Side-chain swaps in a minibinder against Prosthecochloris GMP synthase

The starting design was an 83-residue minibinder, modelled with three of its helices and an early loop resting on a patch of loop, helix and strand on the target. That target was the glutamine-hydrolyzing GMP synthase from Prosthecochloris, though the sequence used may cover only one domain of it.

Target sequence: MPLNPLLILQHVAHEGPGLFGEFLKVKNIGVDIVNIYDAHCLPNPSDYKAVITLGGPQSANDRDAAMQRELRNLERILRDEIPYLGVCLGMQTLVQAAGGQVVPCRTKETGWHRANGSPYHVELTVAGIQDPLLTELHPRIGVFQLHGETVELSTTTTLLGTAPDCTNQLVRVGSKAYGIQSHVELTRSMLEAWATIDPDLAQLDRTELTNTYALNATSYQATASSLFENFLAIAGI

Starting binder: MTFRIDPGATPEKYERYRRKFRELAERAKRGEVLSEDDLLKLLGYGVRMIRDNPDEAEEVRRLLISVFGEPPEVAYERIRKLL

The predicted pose of the binder on its target:
């Protein structure tokens, strides 16, 4: 009996797969979803064609056993060149496992808009527009942001996308491991739930958050579908 | 036609960029003043085409140099930083 091709690692119940999960369901692609903080050990990543790690409220600098298992698992993923996509915290743990550092943001990024009112985007570098992950995407990708930490890259990490308030938005380690700091995976229901749970989002106007989602839904969801389809192709799925 | 052997460089995806690139390039050739966003798209599609199809790469590079006066990767970074 074949194992499911994709492993999703989750840090907290409300930060689930989102639009990626909907894509998988529509395409009838099997997935194992494991919460890192509920498990004694993580599944062997070599049993899968790819691994995705979602965001969470923890820090890559936490010293608890679960975070240490995640970091060790990532070292194995990198060594064995297993296709990987990390979102938010999952990018930060990737970069740390690759020899970079996770540090506080100079400016937190929260919601849809920068302090000056302009929308958050990730701007692809030349390396980004050449990377198979980003084929057919526009050079500026509209995103949702929710993070208080950022990364400093090691020499083994390639910058694929950047932004004015946080330079290191989208990265590749090796040939098949990717991290994105921002959220491209949100459903409307996830955004509504996060706005009641997250202290930084709770300070924002919830009606504006959900109205902005609705206004941008077509473009936002198309970006998620294209990026995830490209990642699955990289993974051979 | 020769394509790179990676999943992002399929002939089908290349043809989609190529159409978008040719549309923008034809507008520029006719003397239309393209927006900065459209210039960035023209350069981005061109750089992807240069990577993905060696057979057309020199032609695409020459066209972009003639429009921008510099290598397309350099022009792309310059214009991206303005936006």
């Amino acid at each position: 009996m074949p194992l499911n091709p994709l492993l999703i690692l989750q840090h907290v119940a409300h930060e689930g797969p989102g639009l990626f999960g909907e894509f998988l369901k529509v395409k009838n692609i099997g997935v194992d979803i494991v919460n890192i903080y509920d498990a004694h050990c993580l599944p062997n990543p070599s049993d899968y064609k790819a691994v995705i790690t979602l965001g969470g409220p923890q820090s890559a600098n936490d010293r608890d056993a679960a975070m240490q298992r995640e970091l060790r698992n990532l070292e194995r993923i990198l060594r064995d060149e297993i296709p990987y996509l990390g979102v938010c915290l999952g990018m930060q743990t990737l970069v740390q496992a690759a020899g970079g550092q996770v540090v506080p943001c100079r400016t937190k990024e929260t919601g849809w808009h920068r302090a000056n009112g302009s929308p958050y985007h990730v701007e692809l570098t030349v390396a980004g527009i050449q990377d198979p992950l980003l084929t057919e995407l526009h050079p500026r990708i509209g995103v949702f942001q929710l993070h208080g930490e950022t990364v400093e890259l090691s020499t083994t990490t390639t910058l694929l996308g950047t932004a004015p308030d946080c330079t290191n938005q989208l990265v590749r380690v090796g040939s098949k491991a990717y991290g994105i700091q921002s959220h491209v995976e949100l459903t409307r229901s996830m955004l509504e739930a996060w706005a009641t749970i997250d202290p930084d989002l709770a300070q924002l106007d919830r009606t504006e958050l959900t109205n902005t989602y609705a206004l941008n839904a077509t473009s936002y969801q198309a970006t998620a579908s294209s990026l995830f389809e490209n990642f699955l192709a990289i993974a051979g799925i | 036609m020769t394509f790179r052997i990676d999943p992002g460089a399929t002939p089908e995806k290349y043809e989609r960029y190529r159409r978008k690139f040719r549309e923008l390039a034809e507008r520029a050739k006719r003397g239309e003043v393209l927006s900065e966003d459209d210039l960035l798209k023209l350069l981005g599609y061109g750089v992807r085409m240069i990577r993905d199809n060696p057979d057309e790469a020199e032609e695409v590079r020459r066209l972009l140099i003639s429009v921008f006066g510099e290598p397309p990767e350099v022009a792309y970074e310059r214009i991206r930083k303005l936006l």

All structures and binding outcomes here were predicted by a computer model, and none was measured.

In the binder's early loop, P7 lay against target A233 and I234, and the G8 backbone hydrogen bonded to target T135. From helix 1, K13, R16 and Y17 gathered around target E136. Helix 2 put L40 on target P139 and set V47, R48 and R51 over target I129 and Q130. Helix 4 supplied E73, Y76, E77 and R80, mostly facing the target stretch from E123 to I129. Each mutant was compared with the parent sequence, meaning the best design at that point, and every swap was made in the binder.

The R51I mutant was scored, and the predicted verdict was detrimental. In the parent, R51 on helix 2 lay against target Q130 and hydrogen bonded to its backbone. Isoleucine is shorter, branches close to the main chain and has no side-chain donor, so it may have been unable to reach that residue usefully. The model could not place this mutant with confidence, which left its contacts unknown, and R51 stayed.

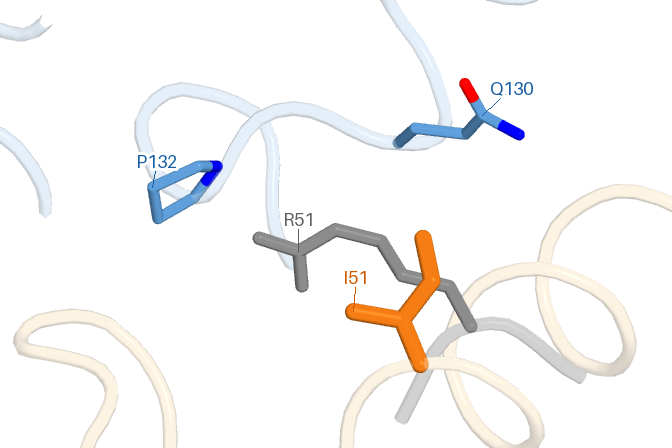
The R51I swap beside target Q130 and P132, with the old side chain in gray, the new one in orange and target residues in blue. Only one of the repeated predictions is pictured each time, with dashes for its possible hydrogen bonds; the text counts only contacts that most of the models share.

Honestly, the Y76L mutant looked like a step backward in the predictions. Y76 on binder helix 4 had spread over target T125, V126, I129 and P139 while hydrogen bonding to the backbone of target L124. Tyrosine suits such a site, offering a broad ring to nonpolar side chains and a hydroxyl to exposed backbone. No reliable pose emerged for the leucine version, but it probably covered less of the patch, and its side chain could not make that bond.

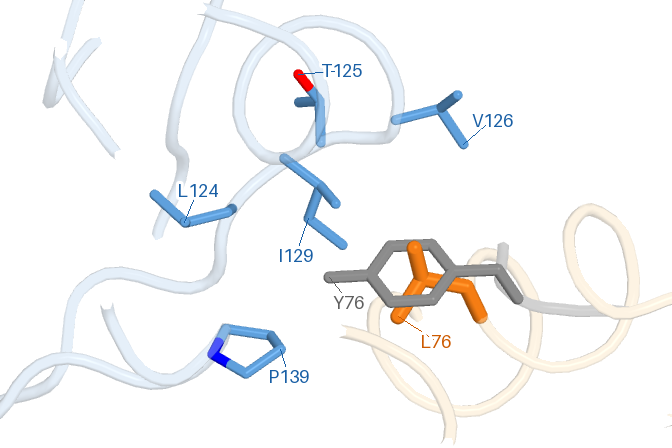
Y76L shown with target L124, T125, V126, I129 and P139.

In simulations of the complex, the E77H mutant was predicted to bind less favorably than the parent sequence. Binder E77, next door to the tyrosine, had leaned on target V126 and hydrogen bonded to its backbone. A carboxylate is a good acceptor for a backbone NH, and a histidine ring may have been the wrong shape or charge for the spot. That remained an inference, because the mutant's position on the target was uncertain.

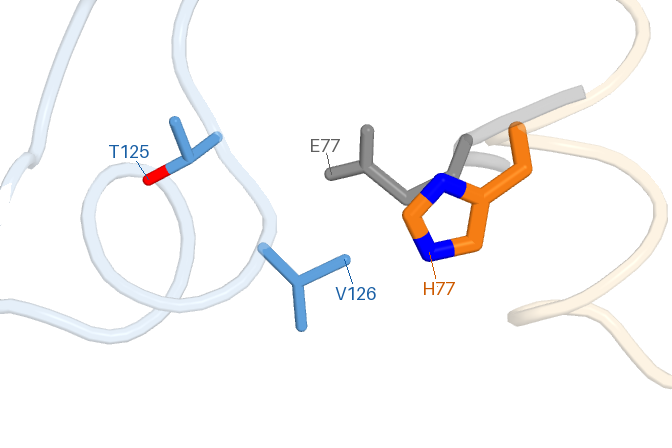
E77H shown with target T125 and V126.

Owing to E77L, the predicted complex weakened. Leucine might seem a natural partner for target V126, since both are nonpolar, but it removed the charge and hydrogen-bonding ability of binder E77, and the model settled on no trustworthy arrangement. Nonpolar contact alone apparently did not satisfy this position, so the glutamate was retained.

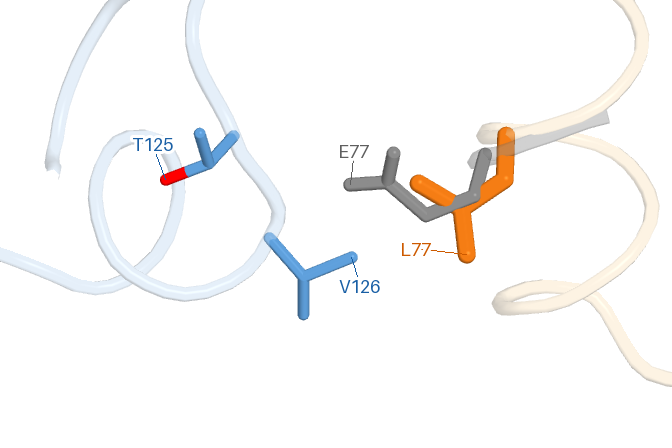
E77L next to target T125 and V126.

When the Y76M mutant was scored, the computed verdict was detrimental. Methionine is flexible and can often mould itself to a surface like that of target V126, I129 and P139, but it has neither a flat ring nor a hydroxyl to offer the backbone of target L124. There was no dependable structure to inspect. Taken with the leucine result, this suggested that binder position 76 needed more than a greasy side chain.

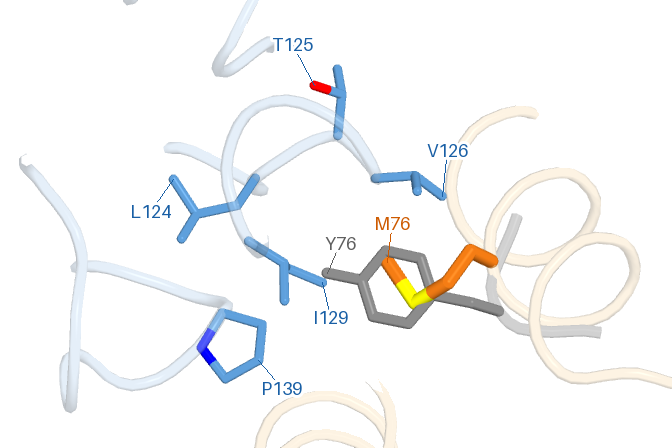
Y76M among target L124, T125, V126, I129 and P139.

Frankly, the R51Y mutant looked like a wash in the model. The tyrosine still lay against target Q130, though the arginine's backbone hydrogen bond was gone. Elsewhere, binder D37 and K41 picked up target H138, and binder R48 traded a backbone hydrogen bond at target L137 for one at D131. Binder K13 lost its bond to target N230, and binder L40 came off target P139. These shifts may have cancelled out, or a side chain long enough to cover target Q130 may have been sufficient, which would also fit the isoleucine result. The swap was not carried forward.

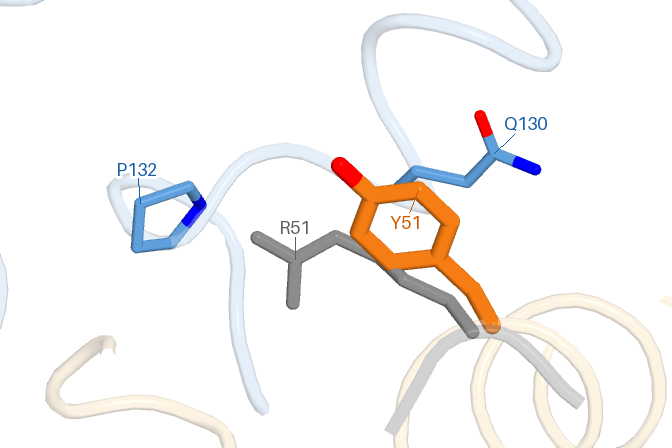
R51Y shown with target Q130 and P132.

In the simulated complex, the R16K mutant was expected to bind about as favorably as the parent sequence. R16 on binder helix 1 had both rested against target E136 and formed a salt bridge with it. Lysine kept the salt bridge and gave up the packing, so the positive charge was plausibly the useful part. With nothing gained, R16 stayed.

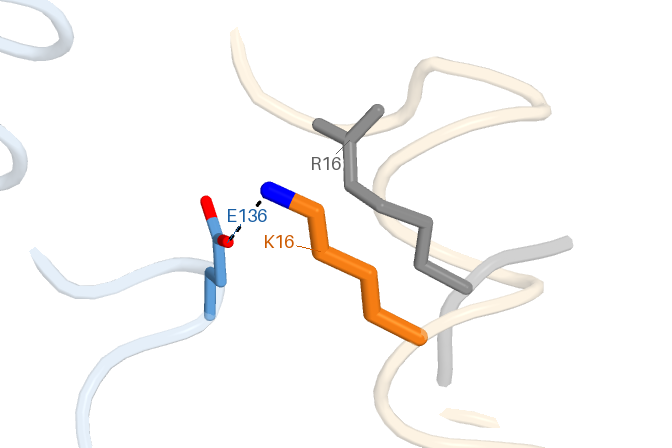
R16K facing target E136.

With R80Y, the modelled complex weakened. R80 on binder helix 4 had lain along E123, on a target strand, and paired with its negative charge. Tyrosine replaced a long, flexible cation with a stiff neutral ring, and the mutant could not be placed reliably. Either the missing charge or the different shape could have been responsible, and the starting design remained the parent.

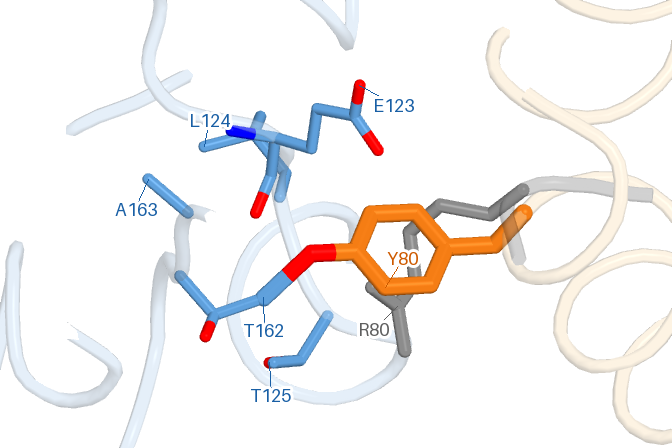
R80Y near target E123, L124, T125, T162 and A163.

The Y17V mutant was scored, and the predicted verdict was beneficial. Y17 on binder helix 1 had touched target T135 and E136, whereas valine touched only E136. Meanwhile binder K41 came into contact with target H138, and binder P7 left target A233. Those contacts did not obviously explain the gain, although a smaller side chain may have let the binder settle more comfortably against this target loop. Y17V became part of the parent sequence.

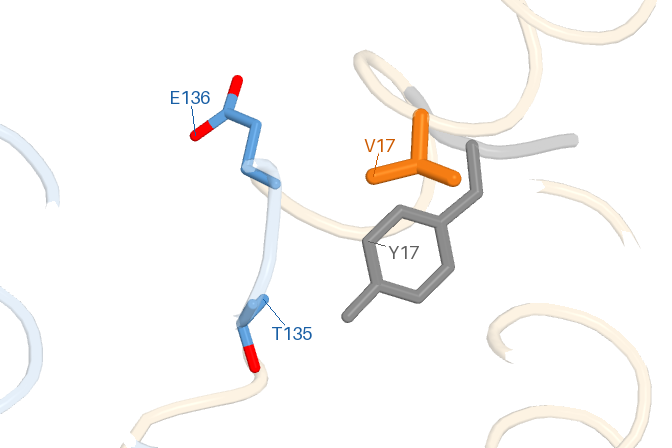
Y17V shown with target T135 and E136.

Honestly, E77L on the new V17 background looked like a large step backward in predicted binding. In this parent, binder E77 rested on target V126 without showing the backbone hydrogen bond, yet leucine again left the model with no convincing pose. Loss of that one bond therefore seemed an incomplete explanation, and the acidic or polar character of the side chain may have mattered more. The swap was dropped.

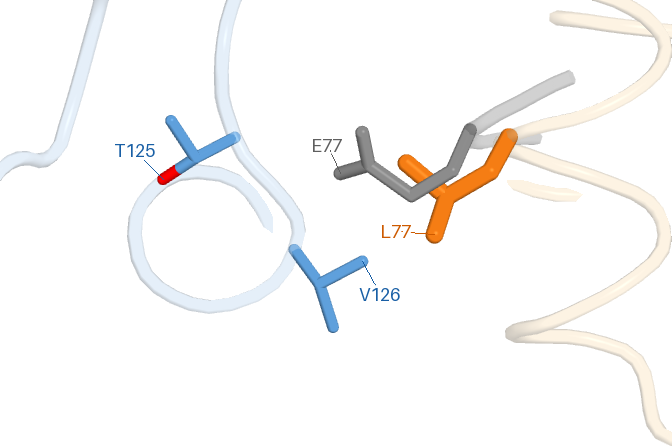
E77L in the V17 background, with target T125 and V126.

In simulations with the target, the V47I mutant was predicted to bind more favorably than the parent sequence. Position 47 on binder helix 2 contacted target I129 and Q130 both before and after. Isoleucine keeps valine's branching and adds a carbon, so it probably filled the same space more snugly. Binder P7 also regained target A233, binder R48 exchanged a backbone hydrogen bond at target L134 for one at Q130, and binder K13 came away from target T135. V47I was carried forward alongside Y17V.

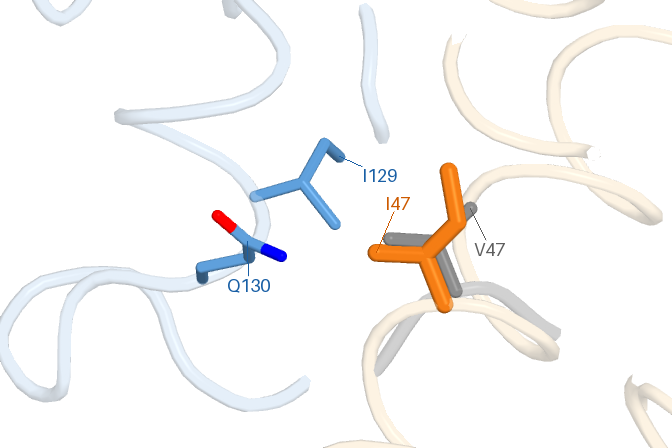
V47I beside target I129 and Q130.

Owing to Y76E, the predicted complex weakened sharply. The parent's Y76 had nestled against target L124, V126, I129 and P139, still hydrogen bonded to the L124 backbone. Glutamate removed the ring and would have brought a negative charge into largely nonpolar surroundings, where shedding water is costly. That was a likely reason, though the mutant had no credible pose of its own to confirm it. Y76 stayed.

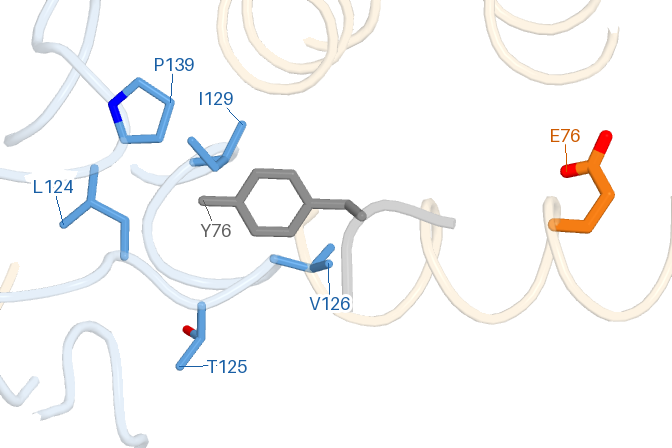
The Y76E mutant laid onto the earlier design's pose, with target L124, T125, V126, I129 and P139.

Once scored, the K41A mutant came out as beneficial in the prediction. K41 on binder helix 2 had been touching target H138, and alanine kept that contact with just a methyl group. Alanine favors helices, and it may also have spared the cost of pinning a long, charged side chain against the histidine. Binder R80 lost its salt bridge to target E123 even as the design improved, which hinted that the earlier R80Y penalty involved more than charge. K41A joined the parent sequence.

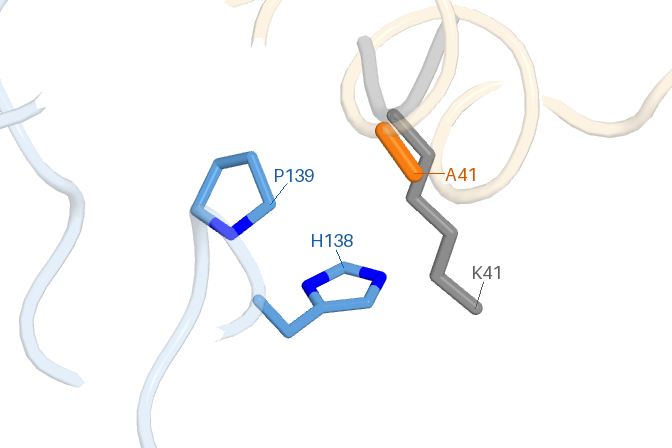
K41A shown with target H138 and P139.

To be honest, the D6E mutant looked like a wash computationally. In this parent, D6 in the binder's early loop rested on target P132, while the longer glutamate made no consistent contact with the target. Losing that contact at no apparent cost suggested that it contributed little. D6 was kept.

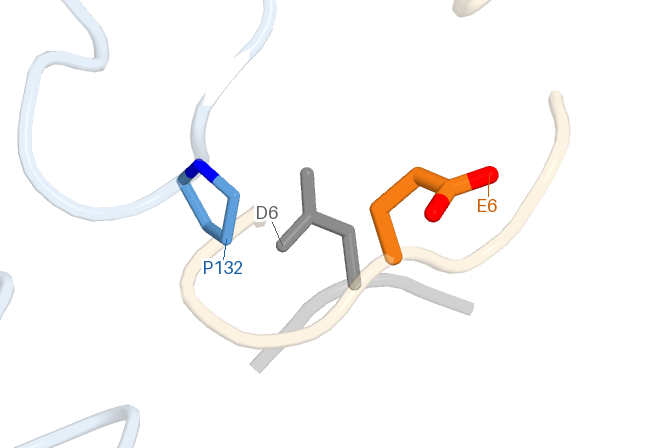
D6E near target P132.

In the simulations, the E77D mutant was predicted to bind about as favorably as the parent sequence. Binder E77 had both its packing and its backbone hydrogen bond with target V126 in this parent, and the shorter aspartate only grazed that residue. Since histidine and leucine had both hurt, the simplest reading was that negative charge mattered more here than close contact, though the contacts did not show why. The parent was left unchanged.

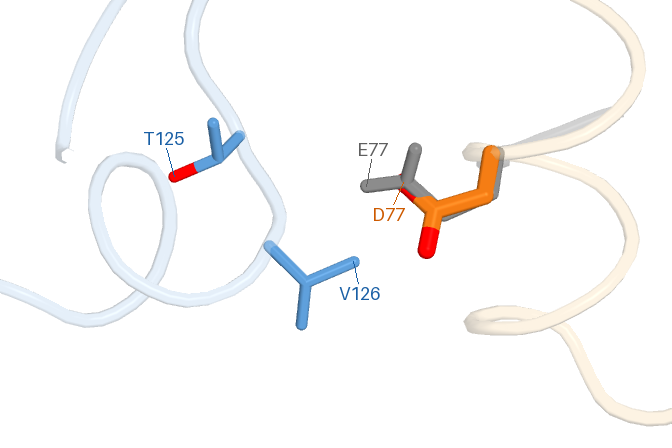
E77D shown with target T125 and V126.

The best design of the series carried Y17V, V47I and K41A. Its predicted binding was far better than that of the start, and its interface was modelled with confidence.

Final binder: MTFRIDPGATPEKYERVRRKFRELAERAKRGEVLSEDDLLALLGYGIRMIRDNPDEAEEVRRLLISVFGEPPEVAYERIRKLL

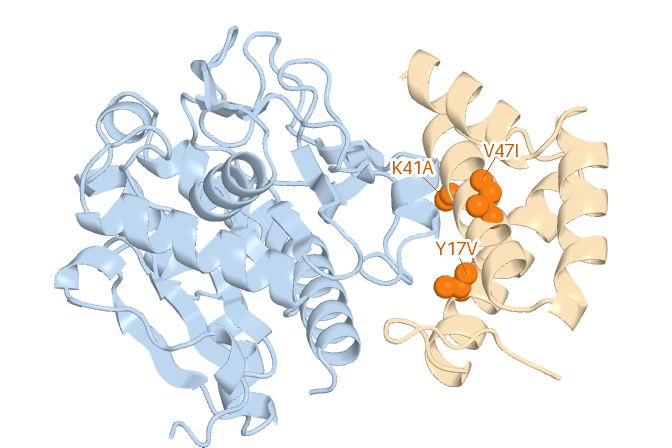
The whole final complex, with the target in pale blue, the binder in pale orange and the side chains changed by Y17V, V47I and K41A as orange spheres.

Taken together, the predictions favored a binder that covered the target's nonpolar V126, I129 and P139 while hydrogen bonding to the backbone nearby. On binder helix 4, that meant tyrosine at 76, an acidic residue at 77, and arginine over tyrosine at 80, against target E123. On helix 2, they favored isoleucine over valine at 47, alanine over lysine at 41, and a long side chain at 51, where arginine and tyrosine both reached target Q130. On helix 1, they preferred valine to tyrosine at 17 and accepted either arginine or lysine at 16, opposite target E136.

The final model also had binder R48 hydrogen bonded to the backbone of target I129 and D131, binder G8 and K13 bonded to target T135 and N230 respectively, and binder D37 in a salt bridge with target R140, though none of those positions was tested by a swap. What the predictions argued against in the binder was isoleucine at 51, tyrosine at 80, histidine or leucine in place of the acid at 77, and trading Y76 for leucine, methionine or glutamate.